The target is a bacterial GIY-YIG domain-containing protein, or possibly one domain of it: MEEYRYFIYILSNQSRTVFYTGVTNDLTKRVNEHRNNLTKGFTSKYNIKDLLYYEIFRDINLAIAREKQIKGGSRKKKLELIESMNKDMEDLYLKCKKSDL

The starting binder is a 118-residue nanobody: QVQLVESGGGLVQPGGSLRLSCVDSRSISRSYYRNWYRQAPGKERELVAALLLDGYAMYADSVKGRFTISRDNAKNTVYLQMRDLKPEDTAVYYCNLVPLNIYGRDPWGQGTQVTVSS

Co-folded model of the target and the binder:
Amino acid sequence: MEEYRYFIYILSNQSRTVFYTGVTNDLTKRVNEHRNNLTKGFTSKYNIKDLLYYEIFRDINLAIAREKQIKGGSRKKKLELIESMNKDMEDLYLKCKKSDL
Amino acid sequence: QVQLVESGGGLVQPGGSLRLSCVDSRSISRSYYRNWYRQAPGKERELVAALLLDGYAMYADSVKGRFTISRDNAKNTVYLQMRDLKPEDTAVYYCNLVPLNIYGRDPWGQGTQVTVSS
């Protein structure tokens, strides 16, 4: 069965001092837009382009609720999530593209 | 092949309780998070509860405070504890695993019938 996909994601700047949380139905496209400054706003203003974390959902309401929960959480909570998947806080963009996310 | 087996359904009176189980026969639960869905006759399948990898639990508004999702990784089992059951909870309940990568399939169980009737 083909199913819809929704993603929450966390982006960061080069120094890893700023985190941005978002939700999308096309992770690779959305991150590419951020990296190329095709989105006007916070991430382009502060050069927030590196993908550090993502989660996949089949239900839009679940994805939206998760995004809100992460946004409302502390920096410590965000770091714990990132480190659970990505201990070295490396940019995951190329992995995302290879996996057709 | 991932195989999911739901159990614990049955006929119960309003106000009663049931605990549903979903067993993953291939022991891959650590790579997936778990959902419970339900489908009443003539209605669309709806999300009831989800348990995310970090232990964050989410519920449909209609079941908040009455249903609890949990897991036992040693048994590869996810539970849905249902309390204060109402006639509108009558449905076939399905568990579903969502893989962390896009190439994994979303395995579904066969479902277990819950009927809440006077």

The site spans a target strand carrying Ile56 and Phe57, a helix carrying Leu62, Ala65, Arg66 and Gln69, and nearby loops. The binder's Tyr33, in CDR1, rests on target Phe57, while its Leu47, Ala50 and Met58 gather around target Leu62. In CDR2, binder Asp54 forms a salt bridge with target Arg66. CDR3 reaches target Arg58 and both ends of the target chain.

Residues are numbered sequentially along each chain, not by an antibody scheme. Every structure and outcome here is computed, and none of these binders has been made or assayed. Each trial starts from the incumbent, the best design so far.

## Trial 1: Y56G and I102Y

Together, Y56G and I102Y are expected to hurt binding. In the incumbent, binder Tyr56 lies against target Gln69, and binder Ile102 nestles among target Arg5, Phe7, Asp100 and Leu101. The variant cannot be placed reliably, so its contacts are unknown. Removing one side chain and enlarging another could disturb both patches, but their effects cannot be separated.

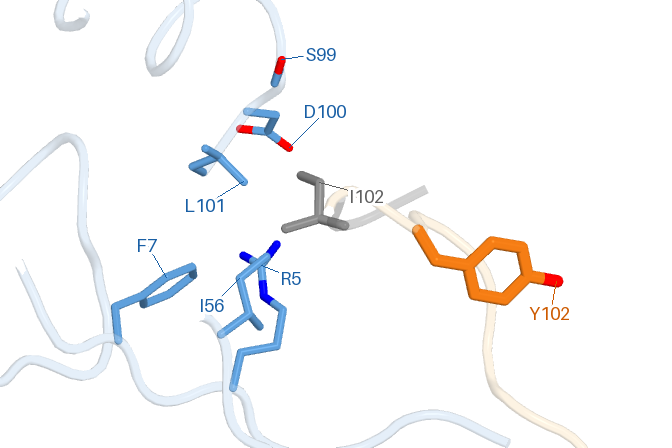
I102Y is laid onto the earlier design's pose, with the old side chain gray, the new one orange, and target residues including Arg5, Phe7 and Leu101 blue. These views use one predicted model apiece and draw its polar contacts as dashes; the text counts only contacts that most of the models share.

## Trial 2: Y56V and D106E

The pair Y56V and D106E leaves the prediction about level, and the incumbent stays. Binder Val56 only grazes target Gln69, while binder Glu106 keeps the salt bridge to target Arg58 and adds a backbone hydrogen bond to it. The pose shifts, giving CDR3 new contacts with target Arg5, Tyr54 and Ile56. These gains may offset the missing ring.

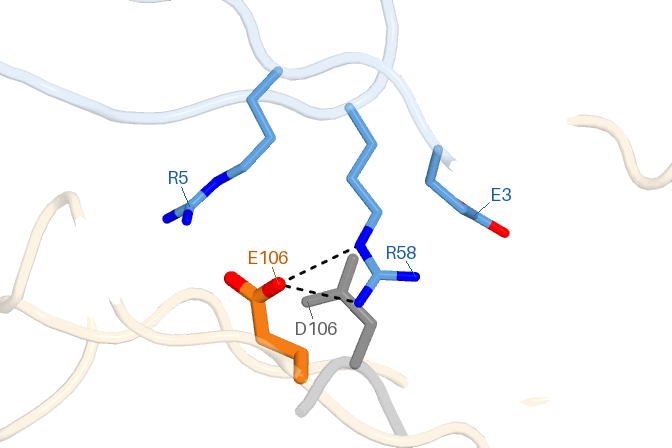
D106E is shown with target Glu3, Arg5 and Arg58.

## Trial 3: Y56Q

Y56Q alone makes little predicted difference and is not kept. Glutamine replaces the ring that lay against target Gln69 with a flexible, polar side chain. No dependable pose emerges, so contacts cannot explain this apparent tolerance.

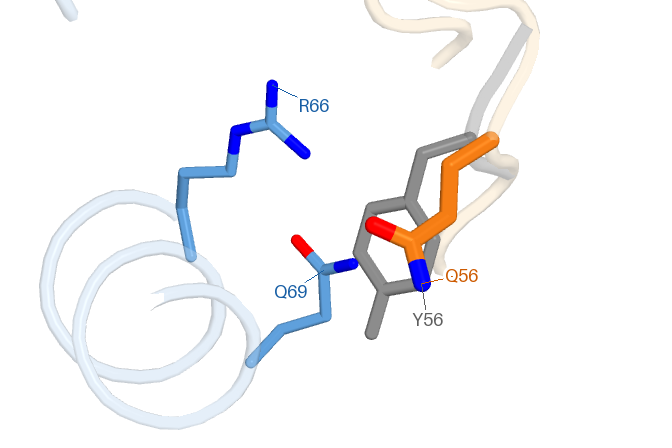
Y56Q is laid onto the earlier design's pose beside target Arg66 and Gln69.

## Trial 4: Y33D and Y103F

With Y33D and Y103F, the design comes out behind in the prediction. In the incumbent, binder Tyr33 touches target Phe57 and hydrogen-bonds to the backbone of target Ile56, while binder Tyr103 bonds to the backbone of target Ser99. Aspartate offers no ring and phenylalanine no hydroxyl, so either could be costly, though the variant's pose is too uncertain to tell.

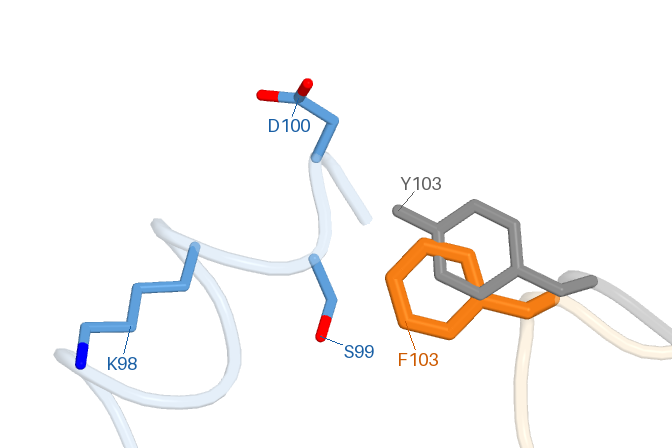
Y103F is shown with target Lys98, Ser99 and Asp100.

## Trial 5: Y56S and I102W

The predicted effect of Y56S with I102W is negative, and the starting design remains the incumbent. As in trial 1, the side chain facing target Gln69 shrinks while the one near target Arg5 and Phe7 grows, and no trustworthy pose results. A large ring may fit poorly in this arrangement of CDR3, but neither trial isolates it.

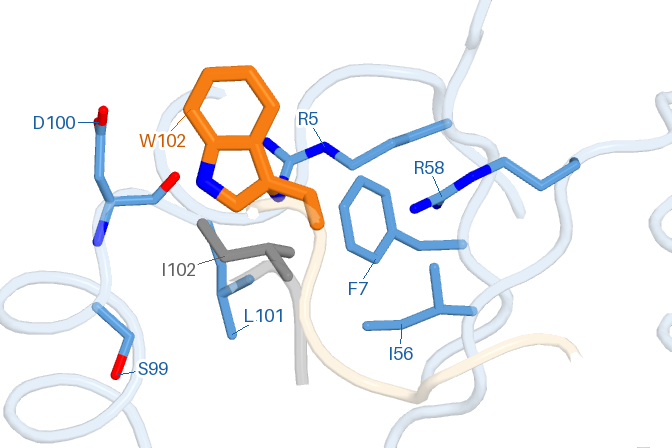
I102W appears among target residues including Arg5, Phe7, Asp100 and Leu101.

## Trial 6: I102V and Y103W

Combining I102V and Y103W is expected to enhance affinity, and both are carried forward. Binder Val102 gives up isoleucine's contacts and only brushes target Ile56. Where binder Tyr103 met target Ser99, the new tryptophan lies against target Glu3, Arg5, Ile56 and Arg58. Binder Gly104 also gains a backbone hydrogen bond to target Arg58, and binder Leu100 reaches target Met85.

CDR3 thus trades the target's C-terminal tail for a patch beside the strand. A broad indole ring suits isoleucine and the long stems of arginines, which may explain the gain, although the smaller valine could contribute too.

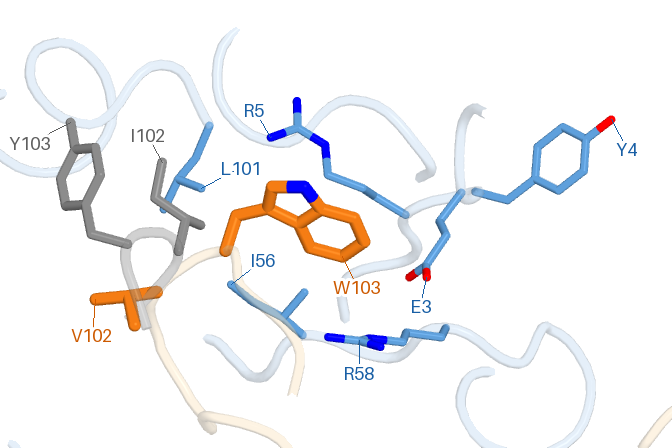
Y103W and I102V are shown near target Glu3, Arg5, Ile56 and Arg58, with the old binder laid onto the new pose.

## Trial 7: N101Y

N101Y comes out far ahead in the prediction and joins the incumbent. Binder Asn101 already touches target Tyr54 and makes a backbone hydrogen bond to it. Tyrosine keeps that bond, settles against target Tyr53 and Met85, and adds a hydrogen bond to Tyr53. Meanwhile binder Leu100 moves from target Met85 to Phe57, and binder Met58 loses target Ala65.

This single substitution earns the credit. Aromatic and methionine side chains make good neighbors for a ring, so tyrosine probably covers a surface that the small, polar asparagine cannot.

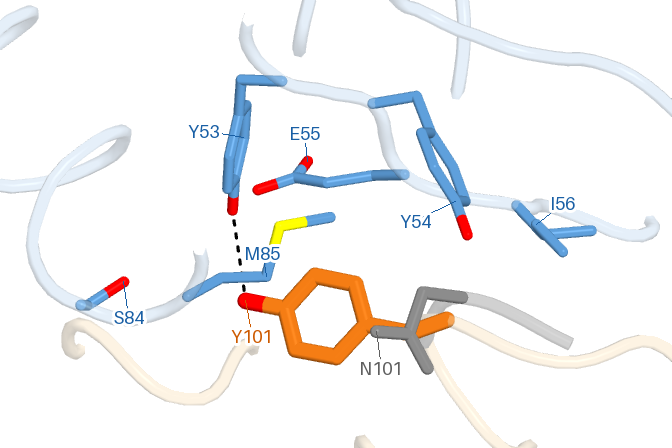
N101Y is shown with target residues including Tyr53, Tyr54 and Met85.

## Trial 8: Y56I

The Y56I variant is expected to be a weaker binder. In this incumbent, binder Tyr56 lies along target Arg66 and Gln69 and hydrogen-bonds to the backbone of target Ala65. Isoleucine retains only Gln69, and binder Leu52 and Leu100 both lose target Phe57. New contacts by binder Tyr33 and Met58 apparently do not compensate. A short, branched side chain seems to span this helix less well than a ring.

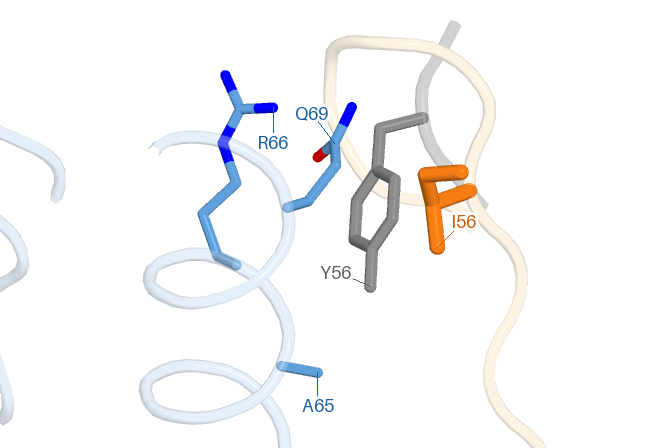
Y56I is shown beside target Ala65, Arg66 and Gln69.

## Trial 9: Y101Q and D106S

Making both Y101Q and D106S is expected to reduce affinity. Binder Gln101 still bonds to target Tyr54 and touches Met85, but the contacts with target Tyr53 disappear. Binder Ser106, being neutral, cannot keep aspartate's salt bridge to target Arg58. The loss at Tyr53 fits the lesson of trial 7, though either substitution may contribute.

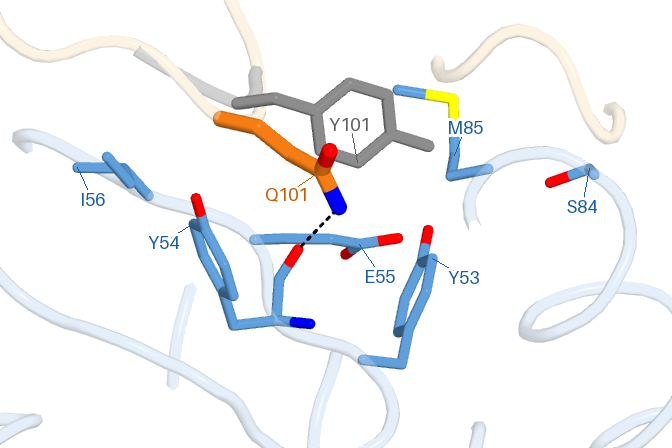
Y101Q is shown with target residues including Tyr53, Tyr54 and Met85.

## Trial 10: Y33E and D106N

For Y33E with D106N, the predicted effect is strongly negative. Binder Tyr33 touches both Phe57 and Leu62 of the target, whereas glutamate keeps only Phe57. Binder Asn106 loses the salt bridge to target Arg58 and finds no lasting partner. Placing a carboxylate against a hydrophobic patch strips it of water, a plausible penalty alongside the lost charge pair.

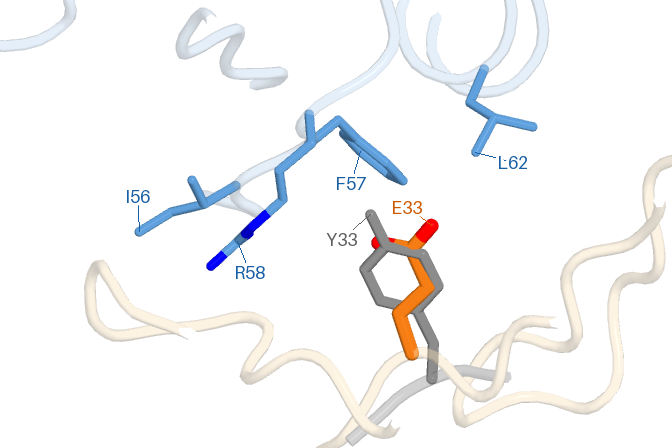
Y33E is shown with target Ile56, Phe57, Arg58 and Leu62.

## Trial 11: L53G and V102W

Together, L53G and V102W are expected to help, and this variant becomes the incumbent. The contacts do not explain why. Binder position 53 has no stable partner before or after, and binder Trp102, like valine, only skims target Ile56. The salt bridge from binder Asp106 to target Arg58 is even lost, suggesting that it is dispensable here. Tryptophan at 102 was part of a losing pair in trial 5, so one such result should not rule a residue out.

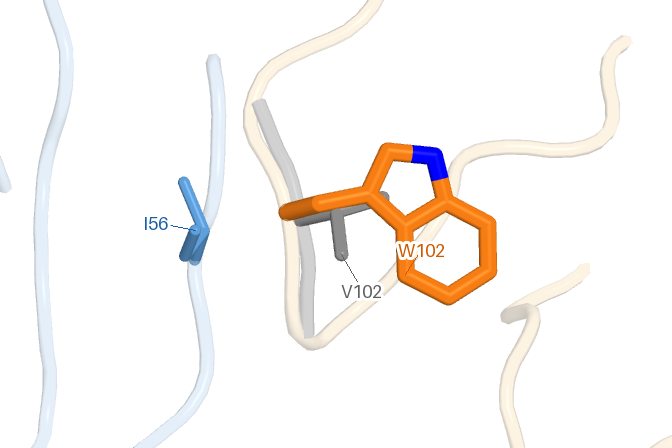
V102W is shown beside target Ile56.

## Trial 12: L100D

L100D falls far behind in the prediction. Binder Leu100 rests on target Glu55 and Phe57, and its backbone hydrogen-bonds to that of target Ile56. Aspartate holds none of these contacts, and neighboring binder Tyr101 loses its hydrogen bond to target Tyr53. The hydrophobic side chain probably seats this stretch of CDR3 against the strand, so even backbone pairing depends on it. The return of binder Asp106's salt bridge does not rescue the variant.

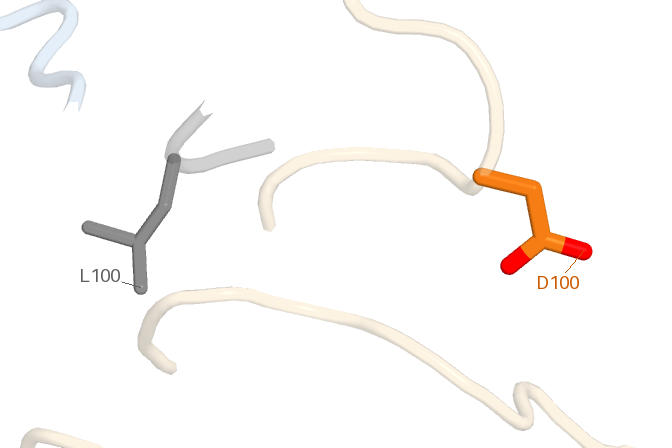
L100D is shown with the old binder laid onto the new pose and no target residue close enough to draw.

## Trial 13: Y33S and D54G

The variant carrying Y33S and D54G is expected to be a much weaker binder. Binder Ser33 no longer reaches target Phe57 or Leu62, and binder Gly54 has no charge to pair with target Arg66. The pose shifts, and binder Tyr56 loses target Ala65 and Arg66, although binder Gly53 gains a backbone hydrogen bond to that arginine. Two likely anchors vanish at once, so their separate costs are unknown.

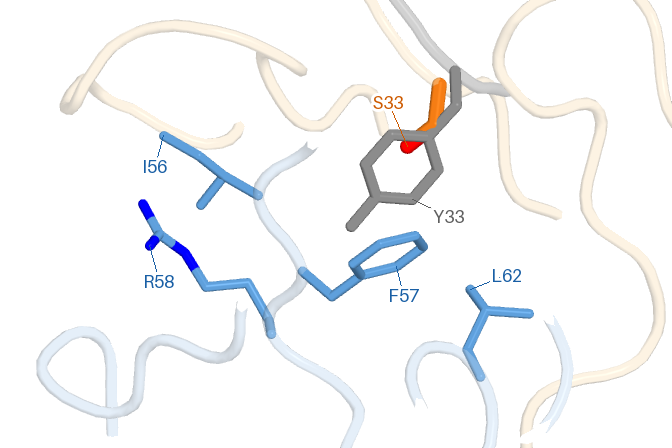
Y33S is shown with target Ile56, Phe57, Arg58 and Leu62.

## Trial 14: Y33W and R105K

Pairing Y33W with R105K is expected to reduce affinity sharply. Binder Trp33 keeps target Phe57 and Leu62 and extends to Arg66, but binder Leu52 loses its contacts with Phe57 and Arg66. Binder position 105 stays marginal, grazing target Glu3 instead of Arg58. The larger ring may crowd its neighbor off the target, though a contribution from lysine cannot be excluded.

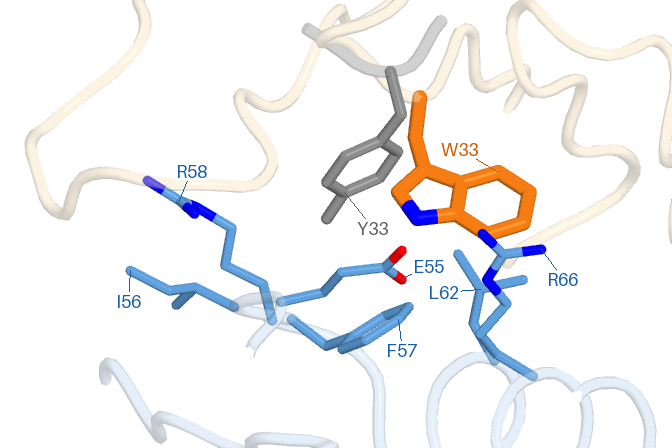
Y33W appears among target residues including Phe57, Leu62 and Arg66.

## Trial 15: P99F

P99F has a large negative predicted effect. Binder Pro99 makes only glancing contact with target Ile56 and Arg58, and phenylalanine only with Ile56, so direct contacts do not account for it. Proline restricts the backbone and may hold CDR3 in a shape that presents the next residues to the target.

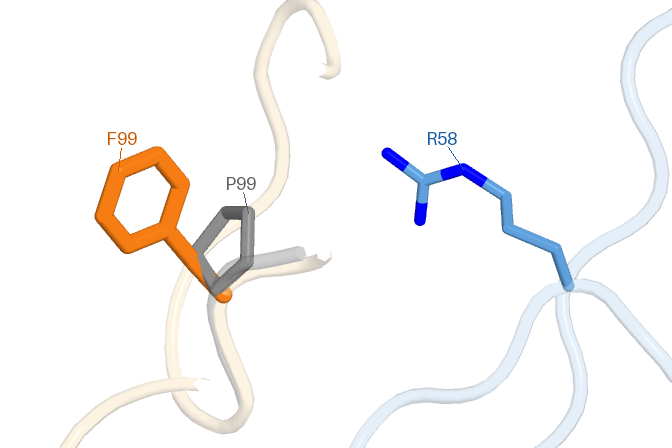
P99F is shown beside target Arg58.

## Trial 16: Y56F

Predicted binding is essentially unchanged by Y56F, and the incumbent keeps tyrosine. Binder Phe56 covers the same target residues, Ala65, Arg66 and Gln69. Read alongside Y56I, this suggests that the ring matters here and the hydroxyl adds little.

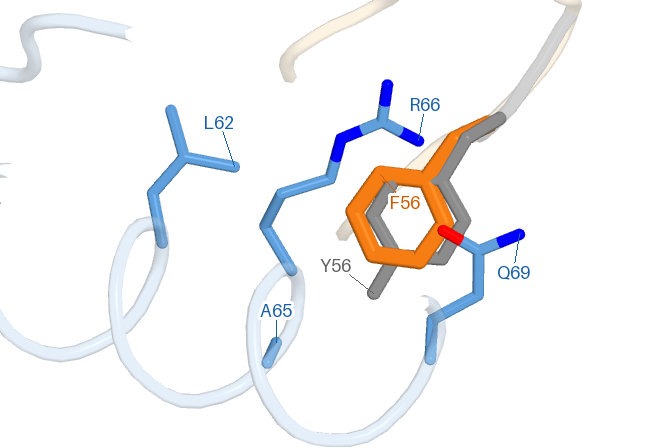
Y56F is shown with target Leu62, Ala65, Arg66 and Gln69.

## Trial 17: Y56T and R105S

Y56T combined with R105S is expected to hurt, and neither is kept. Binder Thr56 hydrogen-bonds to target Gln69 but gives up the ring's packing along target Ala65, Arg66 and Gln69. Binder Ser105, like the arginine it replaces, hardly meets target Arg58. Reduced coverage of the helix is the likelier cause, though it is not isolated.

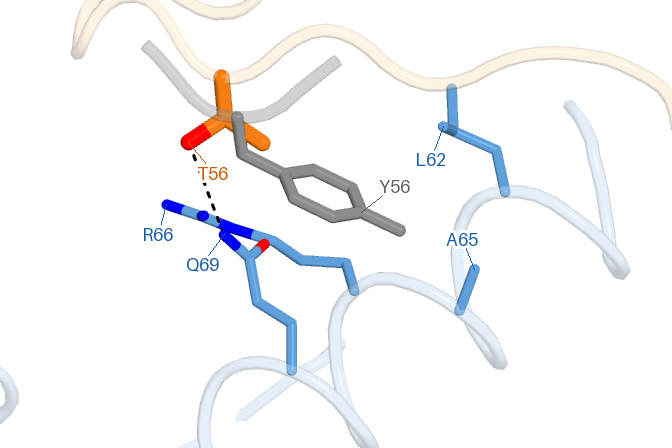
Y56T is shown with target Leu62, Ala65, Arg66 and Gln69.

## The resulting design

The best design carries L53G, N101Y, I102W (by way of valine) and Y103W, and comes out far ahead of the start in the prediction, with a confidently modelled interface.

Its sequence is: QVQLVESGGGLVQPGGSLRLSCVDSRSISRSYYRNWYRQAPGKERELVAALLGDGYAMYADSVKGRFTISRDNAKNTVYLQMRDLKPEDTAVYYCNLVPLYWWGRDPWGQGTQVTVSS

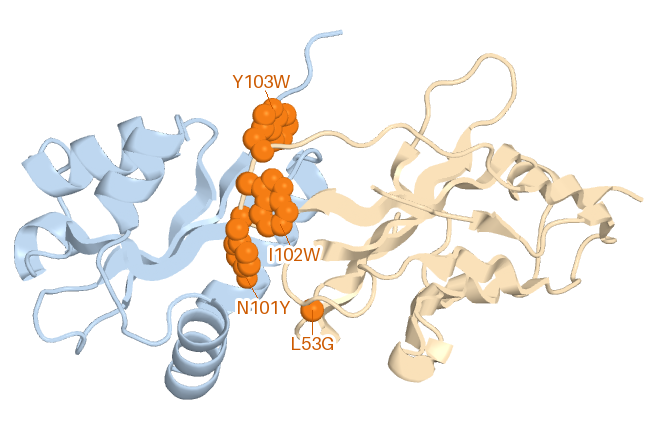
The whole final complex is shown with the target pale blue, the binder pale orange, and side chains that differ from the start as orange spheres.

## What this target wants

The predictions favor a CDR3 that combines backbone hydrogen bonds with hydrophobic and aromatic packing. Binder Leu100 pairs with target Ile56 and rests on Phe57, and binder Tyr101 covers target Tyr53, Tyr54 and Met85. Single substitutions support both, along with the preceding Pro99. Binder Trp103 spreads across target Arg5, Ile56 and Arg58, though it arrived in a pair, as did binder Gly53 and Trp102.

Around target Phe57 and Leu62, the favored binder keeps Tyr33 and the nonpolar Leu47, Ala50, Leu52 and Met58, the last four never varied. Along the helix, it keeps an acidic Asp54 opposite target Arg66 and a tyrosine or phenylalanine at binder position 56. That ring preference appears only in the later designs, since variants with glutamine or valine hold level early on.

The predictions argue against aspartate at binder position 100, phenylalanine at 99, and short, branched residues at 56 in the improved interface. Replacing binder Tyr33 also looks risky, as acidic, smaller and larger residues all fall behind, although always alongside a second substitution. Nor do the predictions favor giving up this packing for the salt bridge between binder Asp106 and target Arg58, which the best design does without.